Biochemist: The target is UPF0235 protein CFU_3872, from Burkholderiales.

Target sequence: MNQNAGVAWCSDIAGGVRLALQVTPNAKKSQIVGPLENVLKLRLQAQPIEGKANEALVRYLAELLDVPRSQVVITHGLANRRKIVEALGPSLKAEAVMRSLLALAQ

Starting binder: NFIKKIIRELLIITENIKEIIIEEQREFLLFRIAVEAAMKKRRKEGGGGEEEEEEDKKIEKIFDKIQSIFQKMLYRLDQIIVILERLLQ

Backbone model:
Amino acid sequence: MNQNAGVAWCSDIAGGVRLALQVTPNAKKSQIVGPLENVLKLRLQAQPIEGKANEALVRYLAELLDVPRSQVVITHGLANRRKIVEALGPSLKAEAVMRSLLALAQ
Amino acid sequence: NFIKKIIRELLIITENIKEIIIEEQREFLLFRIAVEAAMKKRRKEGGGGEEEEEEDKKIEKIFDKIQSIFQKMLYRLDQIIVILERLLQ
């Protein structure tokens, strides 16, 4: 299956990448699920409390992308399962990020 | 109707404000990245007595506070957007 087909859930921005995500909290383990339509689905090991889930998402993505937490920010959907996240770093390119995140899909 | 037109205009205004804040947050973060890299380089080159290390920590706390303010503003704008979208249903 071509997991990249017709999906714009990761794109380049000035200084980094933008990710469109659908987040499901209260999971036993944080994991990438895979693309769905225009988002990347992921599950988080976090309480389904708004601030906790957002904090866990930022921490998880920073770990996966190998950037400091301060360089990962939620720009949209802070009170919503569908979120837009910006990750800044001079080495972050959308093609490489998509490849690395899709390789982790379970 | 007239009320829904007002709500649509409020959505446009709110989205425009949000975009400005997102852009300013990005500029702030790029500045923060550059400053923190310079502080790290200074330490590596034989830097920093106890006094210099304390100043670096103060700067990092200021950065954290500014970043927190940006996130709070975006959160509140997202809450407003949800309310306005529900009123259009």
């Amino acid at each position: 299956m071509n997991q990249n087909a017709g999906v714009a859930w990761c794109s380049d921005i000035a200084g980094g990448v933008r990710l469109a995500l659908q987040v499901t909290p209260n999971a036993k383990k944080s994991q990438i699920v895979g693309p769905l339509e225009n988002v990347l689905k992921l599950r988080l090991q976090a309480q389904p409390i708004e601030g906790k889930a957002n904090e866990a998402l930022v921490r998880y993505l920073a770990e996966l992308l190998d950037v400091p937490r301060s360089q990962v920010v939620i720009t949209h959907g802070l009170a919503n399962r569908r979120k837009i996240v910006e990750a800044l770093g001079p080495s972050l390119k959308a093609e490489a990020v998509m490849r690395s995140l899709l390789a982790l899909a379970q | 109707n007239f009320i829904k037109k007002i709500i649509r205009e409020l959505l446009i205004i709110t989205e425009n404000i949000k975009e400005i804040i997102i852009e300013e947050q990005r500029e702030f973060l790029l500045f923060r990245i550059a400053v923190e890299a310079a502080m790290k380089k200074r330490r590596k080159e034989g830097g920093g007595g106890e006094e210099e290390e304390e100043e670096d920590k103060k700067i990092e706390k200021i950065f954290d506070k500014i970043q927190s303010i940006f996130q709070k503003m975006l959160y509140r704008l997202d809450q407003i957007i949800v309310i306005l979208e529900r009123l259009l249903q």

Structural biologist: Every structure and change in binding here is computed, not measured.

Biochemist: The first trial is I to H at position 33, in the binder's first helix. What happens?

Structural biologist: The starting binder has no reliable placement on the target, so I33 has no assignable partners. The replacement is predicted to be harmful. The placement stays uncertain, and contacts cannot say why.

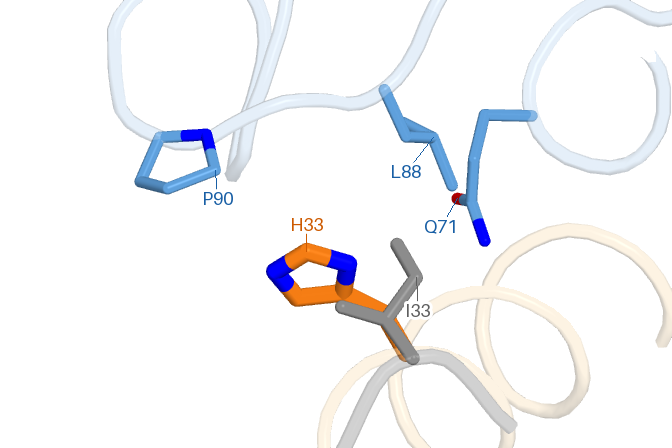
I to H at position 33, with the old side chain gray, the new one orange, and target Q71, L88 and P90 blue. These views use one predicted model apiece and draw its polar contacts as dashes; the text follows the consensus of the predictions, so the two can differ.

Biochemist: What about K to Q at position 18, on the same helix?

Structural biologist: K18 likewise has no assignable partners. This is predicted to be helpful and becomes the parent, the design that further replacements build on. The binder now settles into place, with Q18 grazing target T75 and H76. Removing the positive charge may matter more than that light contact.

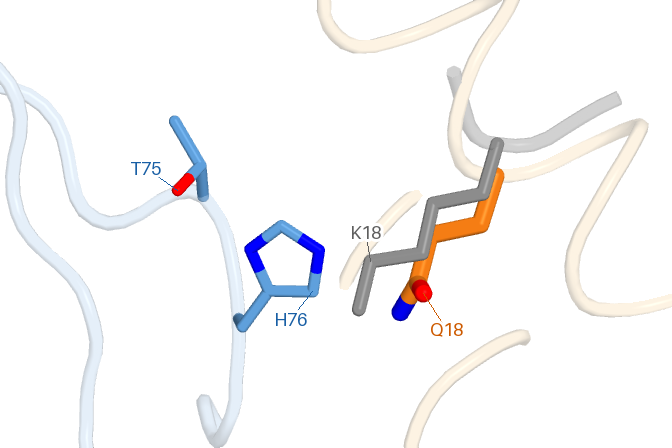
K to Q at position 18, with target T75 and H76.

Biochemist: And I to L at position 33?

Structural biologist: In the parent, I33 rests against target Q71 and L88. Leucine is predicted to be very harmful, leaving no reliable placement. Both are equally large and hydrophobic, so shape probably matters here.

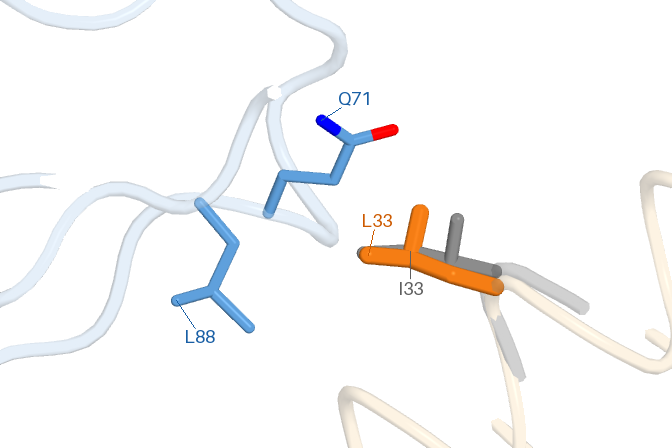
I to L at position 33, with target Q71 and L88.

Biochemist: How does I to H at position 33 fare in this parent?

Structural biologist: It alters the same contact with target Q71 and L88, and is predicted to be very harmful. The defined fit disappears, perhaps because a polar ring suits target L88 poorly.

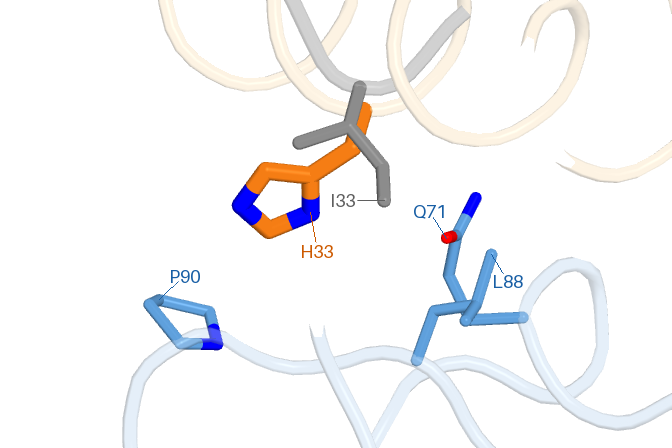
I to H at position 33, with target Q71, L88 and P90.

Biochemist: Next are Q to M at position 25, Q to L at 71 and L to T at 74.

Structural biologist: Binder Q25 lies against target V73. On the second helix, binder Q71 hydrogen-bonds to the backbone of target I74, while binder L74 brushes target I74, T75 and L78. The set is predicted to be very harmful, with no dependable placement. Leucine cannot make glutamine's hydrogen bond, a plausible but unisolated cause.

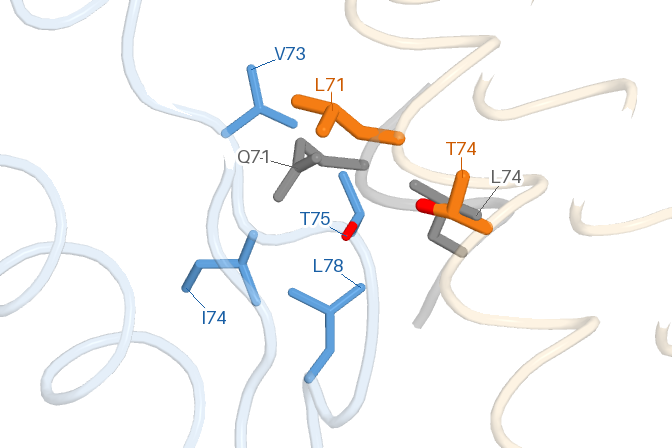
Q to L at position 71 and L to T at 74, with target V73, I74, T75 and L78.

Biochemist: What does R to V at position 26 do?

Structural biologist: Binder R26 forms a salt bridge with target E86 and touches target L88, though it sits near the target's positive R18. Valine is predicted to be very harmful, and the placement becomes uncertain. The bridge likely outweighs any repulsion.

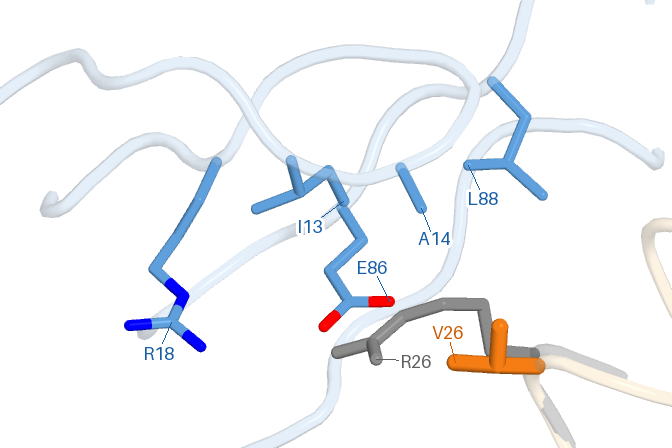
R to V at position 26, overlaid on the parent's pose, with target R18, E86 and L88.

Biochemist: And Y to F at position 75?

Structural biologist: Binder Y75 leans on target L78. The replacement is predicted to be harmless, changing little, and the parent keeps tyrosine. F75 meets target L78 and A79, suggesting the ring suffices without its hydroxyl.

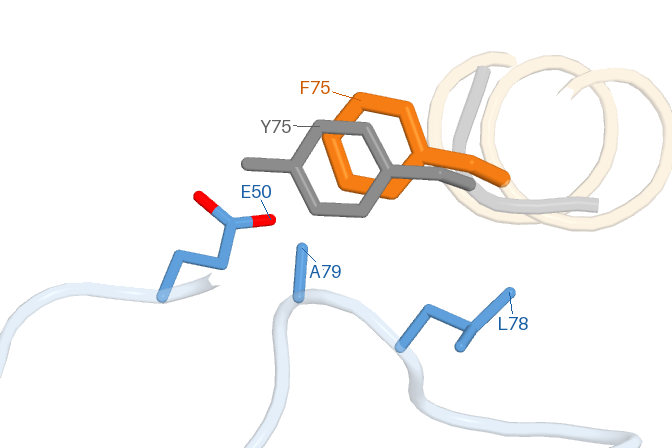
Y to F at position 75, with target E50, L78 and A79.

Biochemist: What about Q to E at position 25?

Structural biologist: Binder Q25 sits against target V73. Glutamate is predicted to be very harmful, with no settled placement. Its shape is similar, so the likely cost is a charge against a hydrophobic surface.

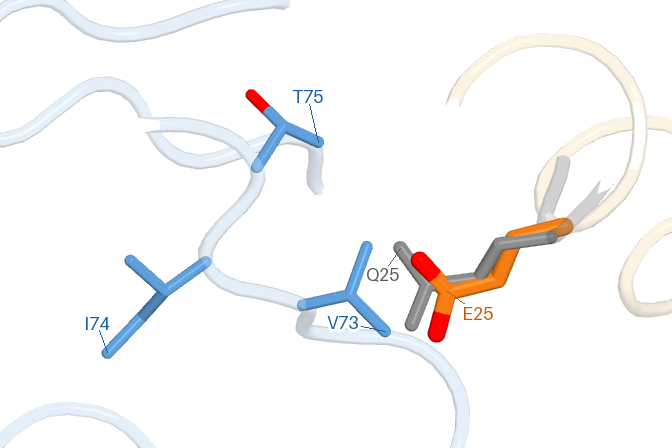
Q to E at position 25, with target V73, I74 and T75.

Biochemist: Now L to V at position 30, Q to L at 71 and Y to W at 75?

Structural biologist: The old residues contact target L88, the I74 backbone and L78, respectively. Together the replacements are predicted to be very harmful, and the fit is lost. Both sets removing binder Q71 fare badly, which implicates its hydrogen bond without proving it.

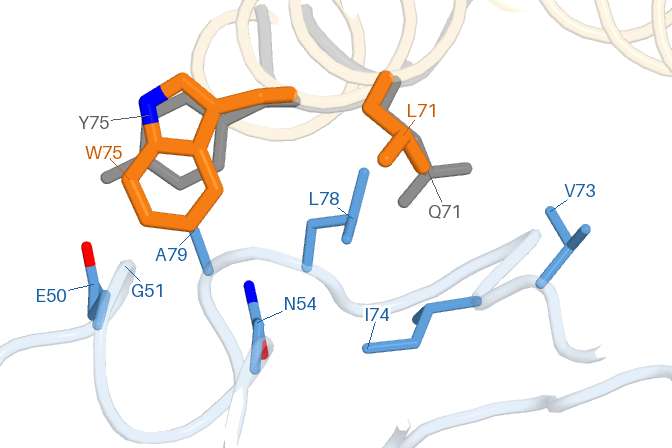
Y to W at position 75 and Q to L at 71, with target E50, I74 and L78.

Biochemist: And E to H at position 36, A to E at 37 and Q to V at 67?

Structural biologist: Only binder Q67 has a steady partner, target S70, whose backbone it hydrogen-bonds. The combination is predicted to be helpful and becomes the parent. H36 grazes target S70, V67 grazes target V73, and E37 touches nothing consistently. These light contacts don't explain the gain.

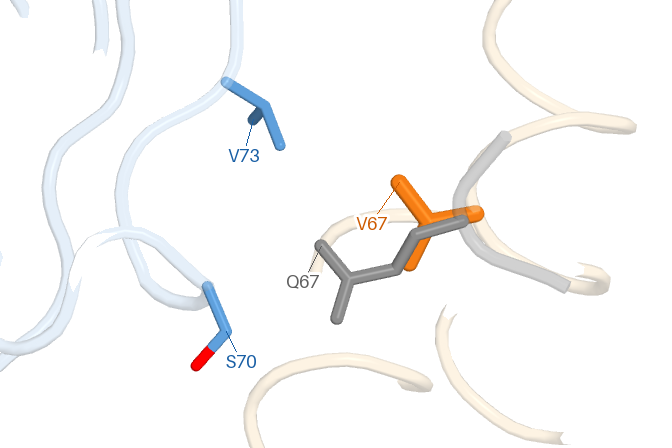
Q to V at position 67, with target S70 and V73.

Biochemist: What of I to V at position 22, L to F at 29, L to I at 74 and D to E at 78?

Structural biologist: Binder I22 meets target T75 and H76, and L29 meets target V73 and L88. Binder L74 brushes target I74, T75 and L78, while D78 hydrogen-bonds to the target backbone at G77 and L78. This trial is predicted to be very harmful, leaving no reliable placement. Even conservative replacements may upset a close fit, though none is singled out.

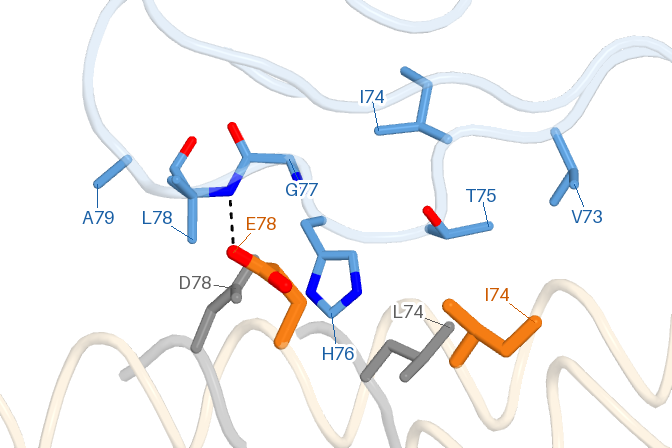
D to E at position 78 and L to I at 74, with target I74, T75, G77 and L78.

Biochemist: Then V to N at position 82?

Structural biologist: Binder V82, on the second helix, has no steady partner. Asparagine is predicted to be helpful and is kept. It just reaches target N80, whose polar amide probably suits it better than valine.

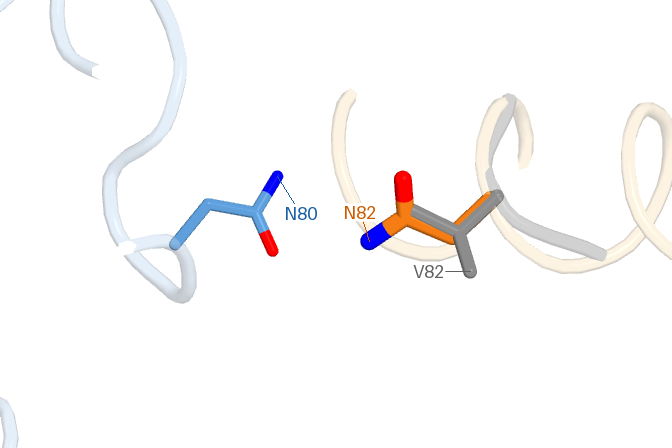
V to N at position 82, with target N80.

Biochemist: What about I to V at position 22 alone?

Structural biologist: Binder I22 rests on target T75 and H76. Valine is predicted to be helpful and joins the parent. It keeps the T75 contact, while binder Q18 presses against target H76 and binder E19 hydrogen-bonds to it. The smaller side chain may let these neighbours approach.

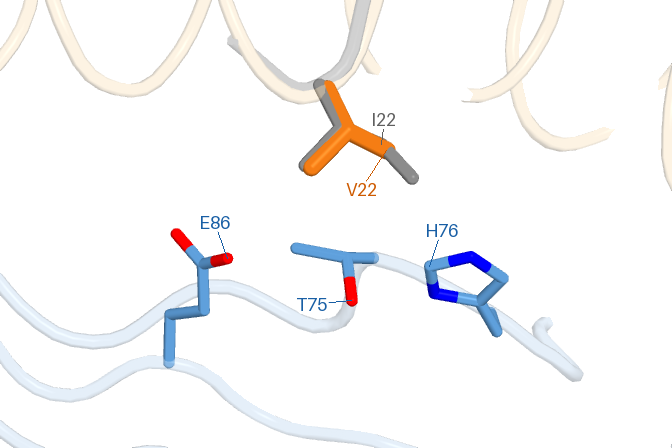
I to V at position 22, with target T75, H76 and E86.

Biochemist: And R to N at position 32?

Structural biologist: Binder R32 only skims target S70. The replacement is predicted to be harmful. N32 has no steady partner, although binder D78 gains hydrogen bonds to target A79 and N80. The contacts offer no clear reason.

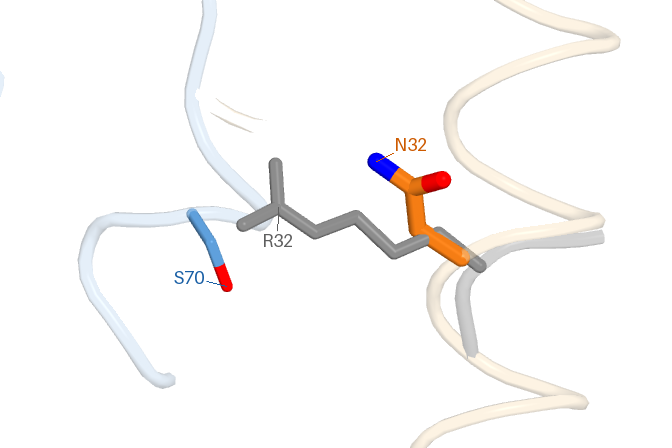
R to N at position 32, with target S70.

Biochemist: How about L to H at position 30, R to N at 32, I to V at 33 and L to I at 87?

Structural biologist: Binder L30 touches target L88, R32 skims target S70, I33 meets target Q71 and L88, and L87 has no steady partner. The set is predicted to be helpful and carries forward. H30 adds target A14, N32 hydrogen-bonds to the target's S70 backbone, V33 keeps both partners, and I87 stays free. Binder H36 and E37 also reach target P68 and P90. The helix may sit more snugly, and since N32 alone fares poorly, context seems important.

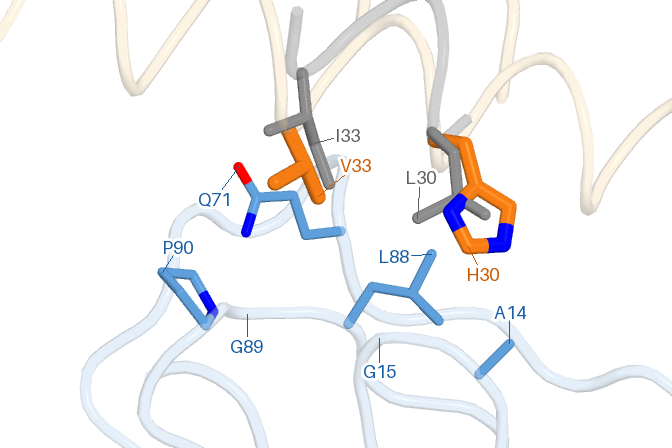
I to V at position 33 and L to H at 30, with target A14, Q71 and L88.

Biochemist: Next are H to K at position 30, H to D at 36, G to A at 48 and N to I at 82.

Structural biologist: Binder H30 contacts target A14 and L88, H36 contacts target P68, and N82 hydrogen-bonds to target N80. G48, in the binder's loop, has no steady partner. These are predicted to be harmful together. K30 and D36 make only glancing contacts, and I82 trades the hydrogen bond for contact with target A79. Any of those losses could contribute.

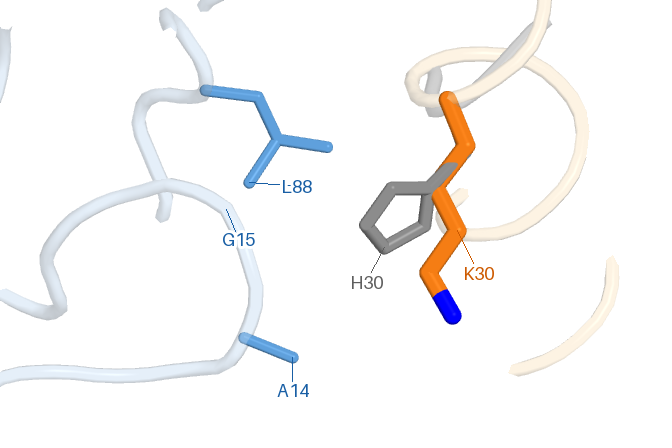
H to K at position 30, with target A14, G15 and L88.

Biochemist: And E to N at position 19, V to L at 22 and N to D at 82?

Structural biologist: Binder E19 and N82 hydrogen-bond to target H76 and N80, respectively, while V22 now touches target T75 and H76. The trial is predicted to be harmful. N19 and D82 lack steady partners, and L22 retains only target T75. The missing hydrogen bonds are a plausible cause.

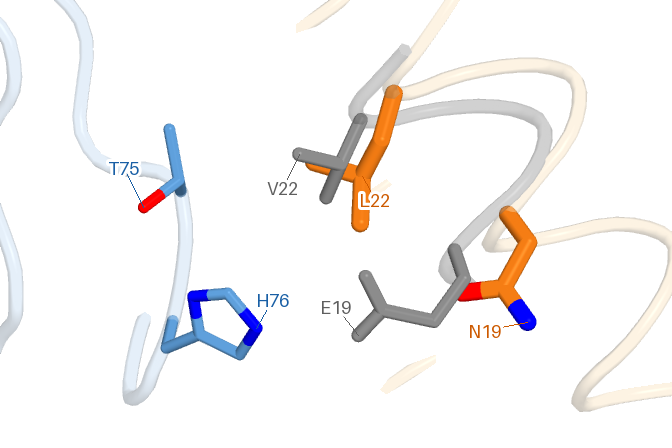
V to L at position 22 and E to N at 19, with target T75 and H76.

Biochemist: What about V to L at position 33?

Structural biologist: Binder V33 nestles against target Q71 and L88. Leucine is predicted to be harmful. It merely brushes those two and target G15, G89 and P90. This site seems to prefer branching near the backbone, as in valine and isoleucine.

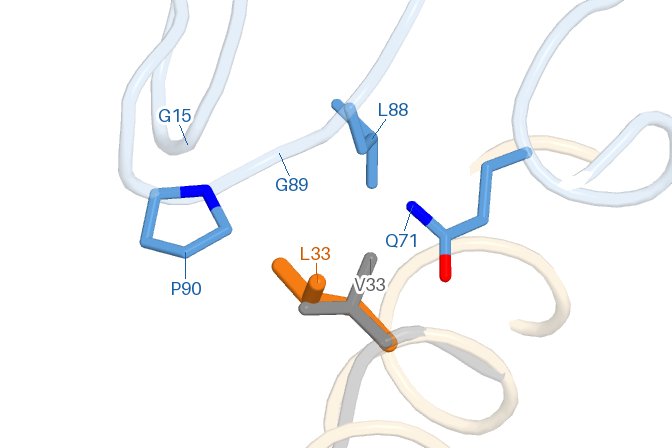
V to L at position 33, with target G15, Q71, L88, G89 and P90.

Biochemist: And H to K at position 30, N to R at 32, V to Q at 67 and N to V at 82?

Structural biologist: Binder H30 meets target A14 and L88, N32 and V67 engage target S70, and N82 bonds to target N80. The combination is predicted to be very harmful. Q67 hydrogen-bonds to the target's S70 backbone, but R32 loses that bond, K30 loses target A14, and V82 has no steady partner. Binder V33 and H36 also lose target L88 and P68, suggesting the first helix loosens.

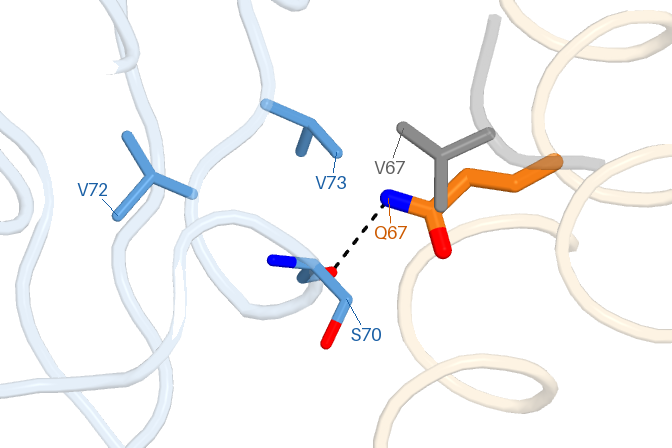
V to Q at position 67, with target S70, V72 and V73.

Biochemist: Which design comes out best overall?

Structural biologist: The current parent, predicted to be far better than the start. It carries Q18, V22, H30, N32, V33, H36, E37, V67, N82 and I87.

Its sequence is: NFIKKIIRELLIITENIQEIIVEEQREFLHFNVAVHEAMKKRRKEGGGGEEEEEEDKKIEKIFDKIVSIFQKMLYRLDQIINILERILQ

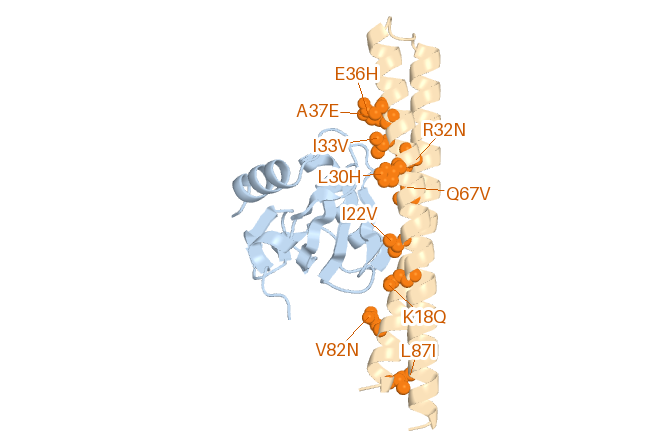
The final complex, with the target pale blue, the binder pale orange and side chains that differ from the start as orange spheres.

Biochemist: So what does this target want from a binder?

Structural biologist: On the first helix, the predictions favor compact hydrophobic side chains: V22 against target T75 and H76, and V33 beside L29 against target Q71 and L88. They also favor neutral glutamines at 18 and 25, and R26 paired with target E86. H30 and N32 add contacts, though their support comes only from combined replacements.

On the second helix, they favor an aromatic ring at 75 against target L78, with polar side chains around it. Binder Q71 hydrogen-bonds to the target's I74 backbone, D78 to the target loop from L78 to N80, and N82 to target N80. Binder D64 and R76 add modelled salt bridges to target R69 and E50, which no trial tests directly.

The predictions argue against leucine or histidine at 33, a negative charge at 25 and valine at 26, and, less certainly, against giving up the hydrogen bonds of binder E19, Q71 and N82.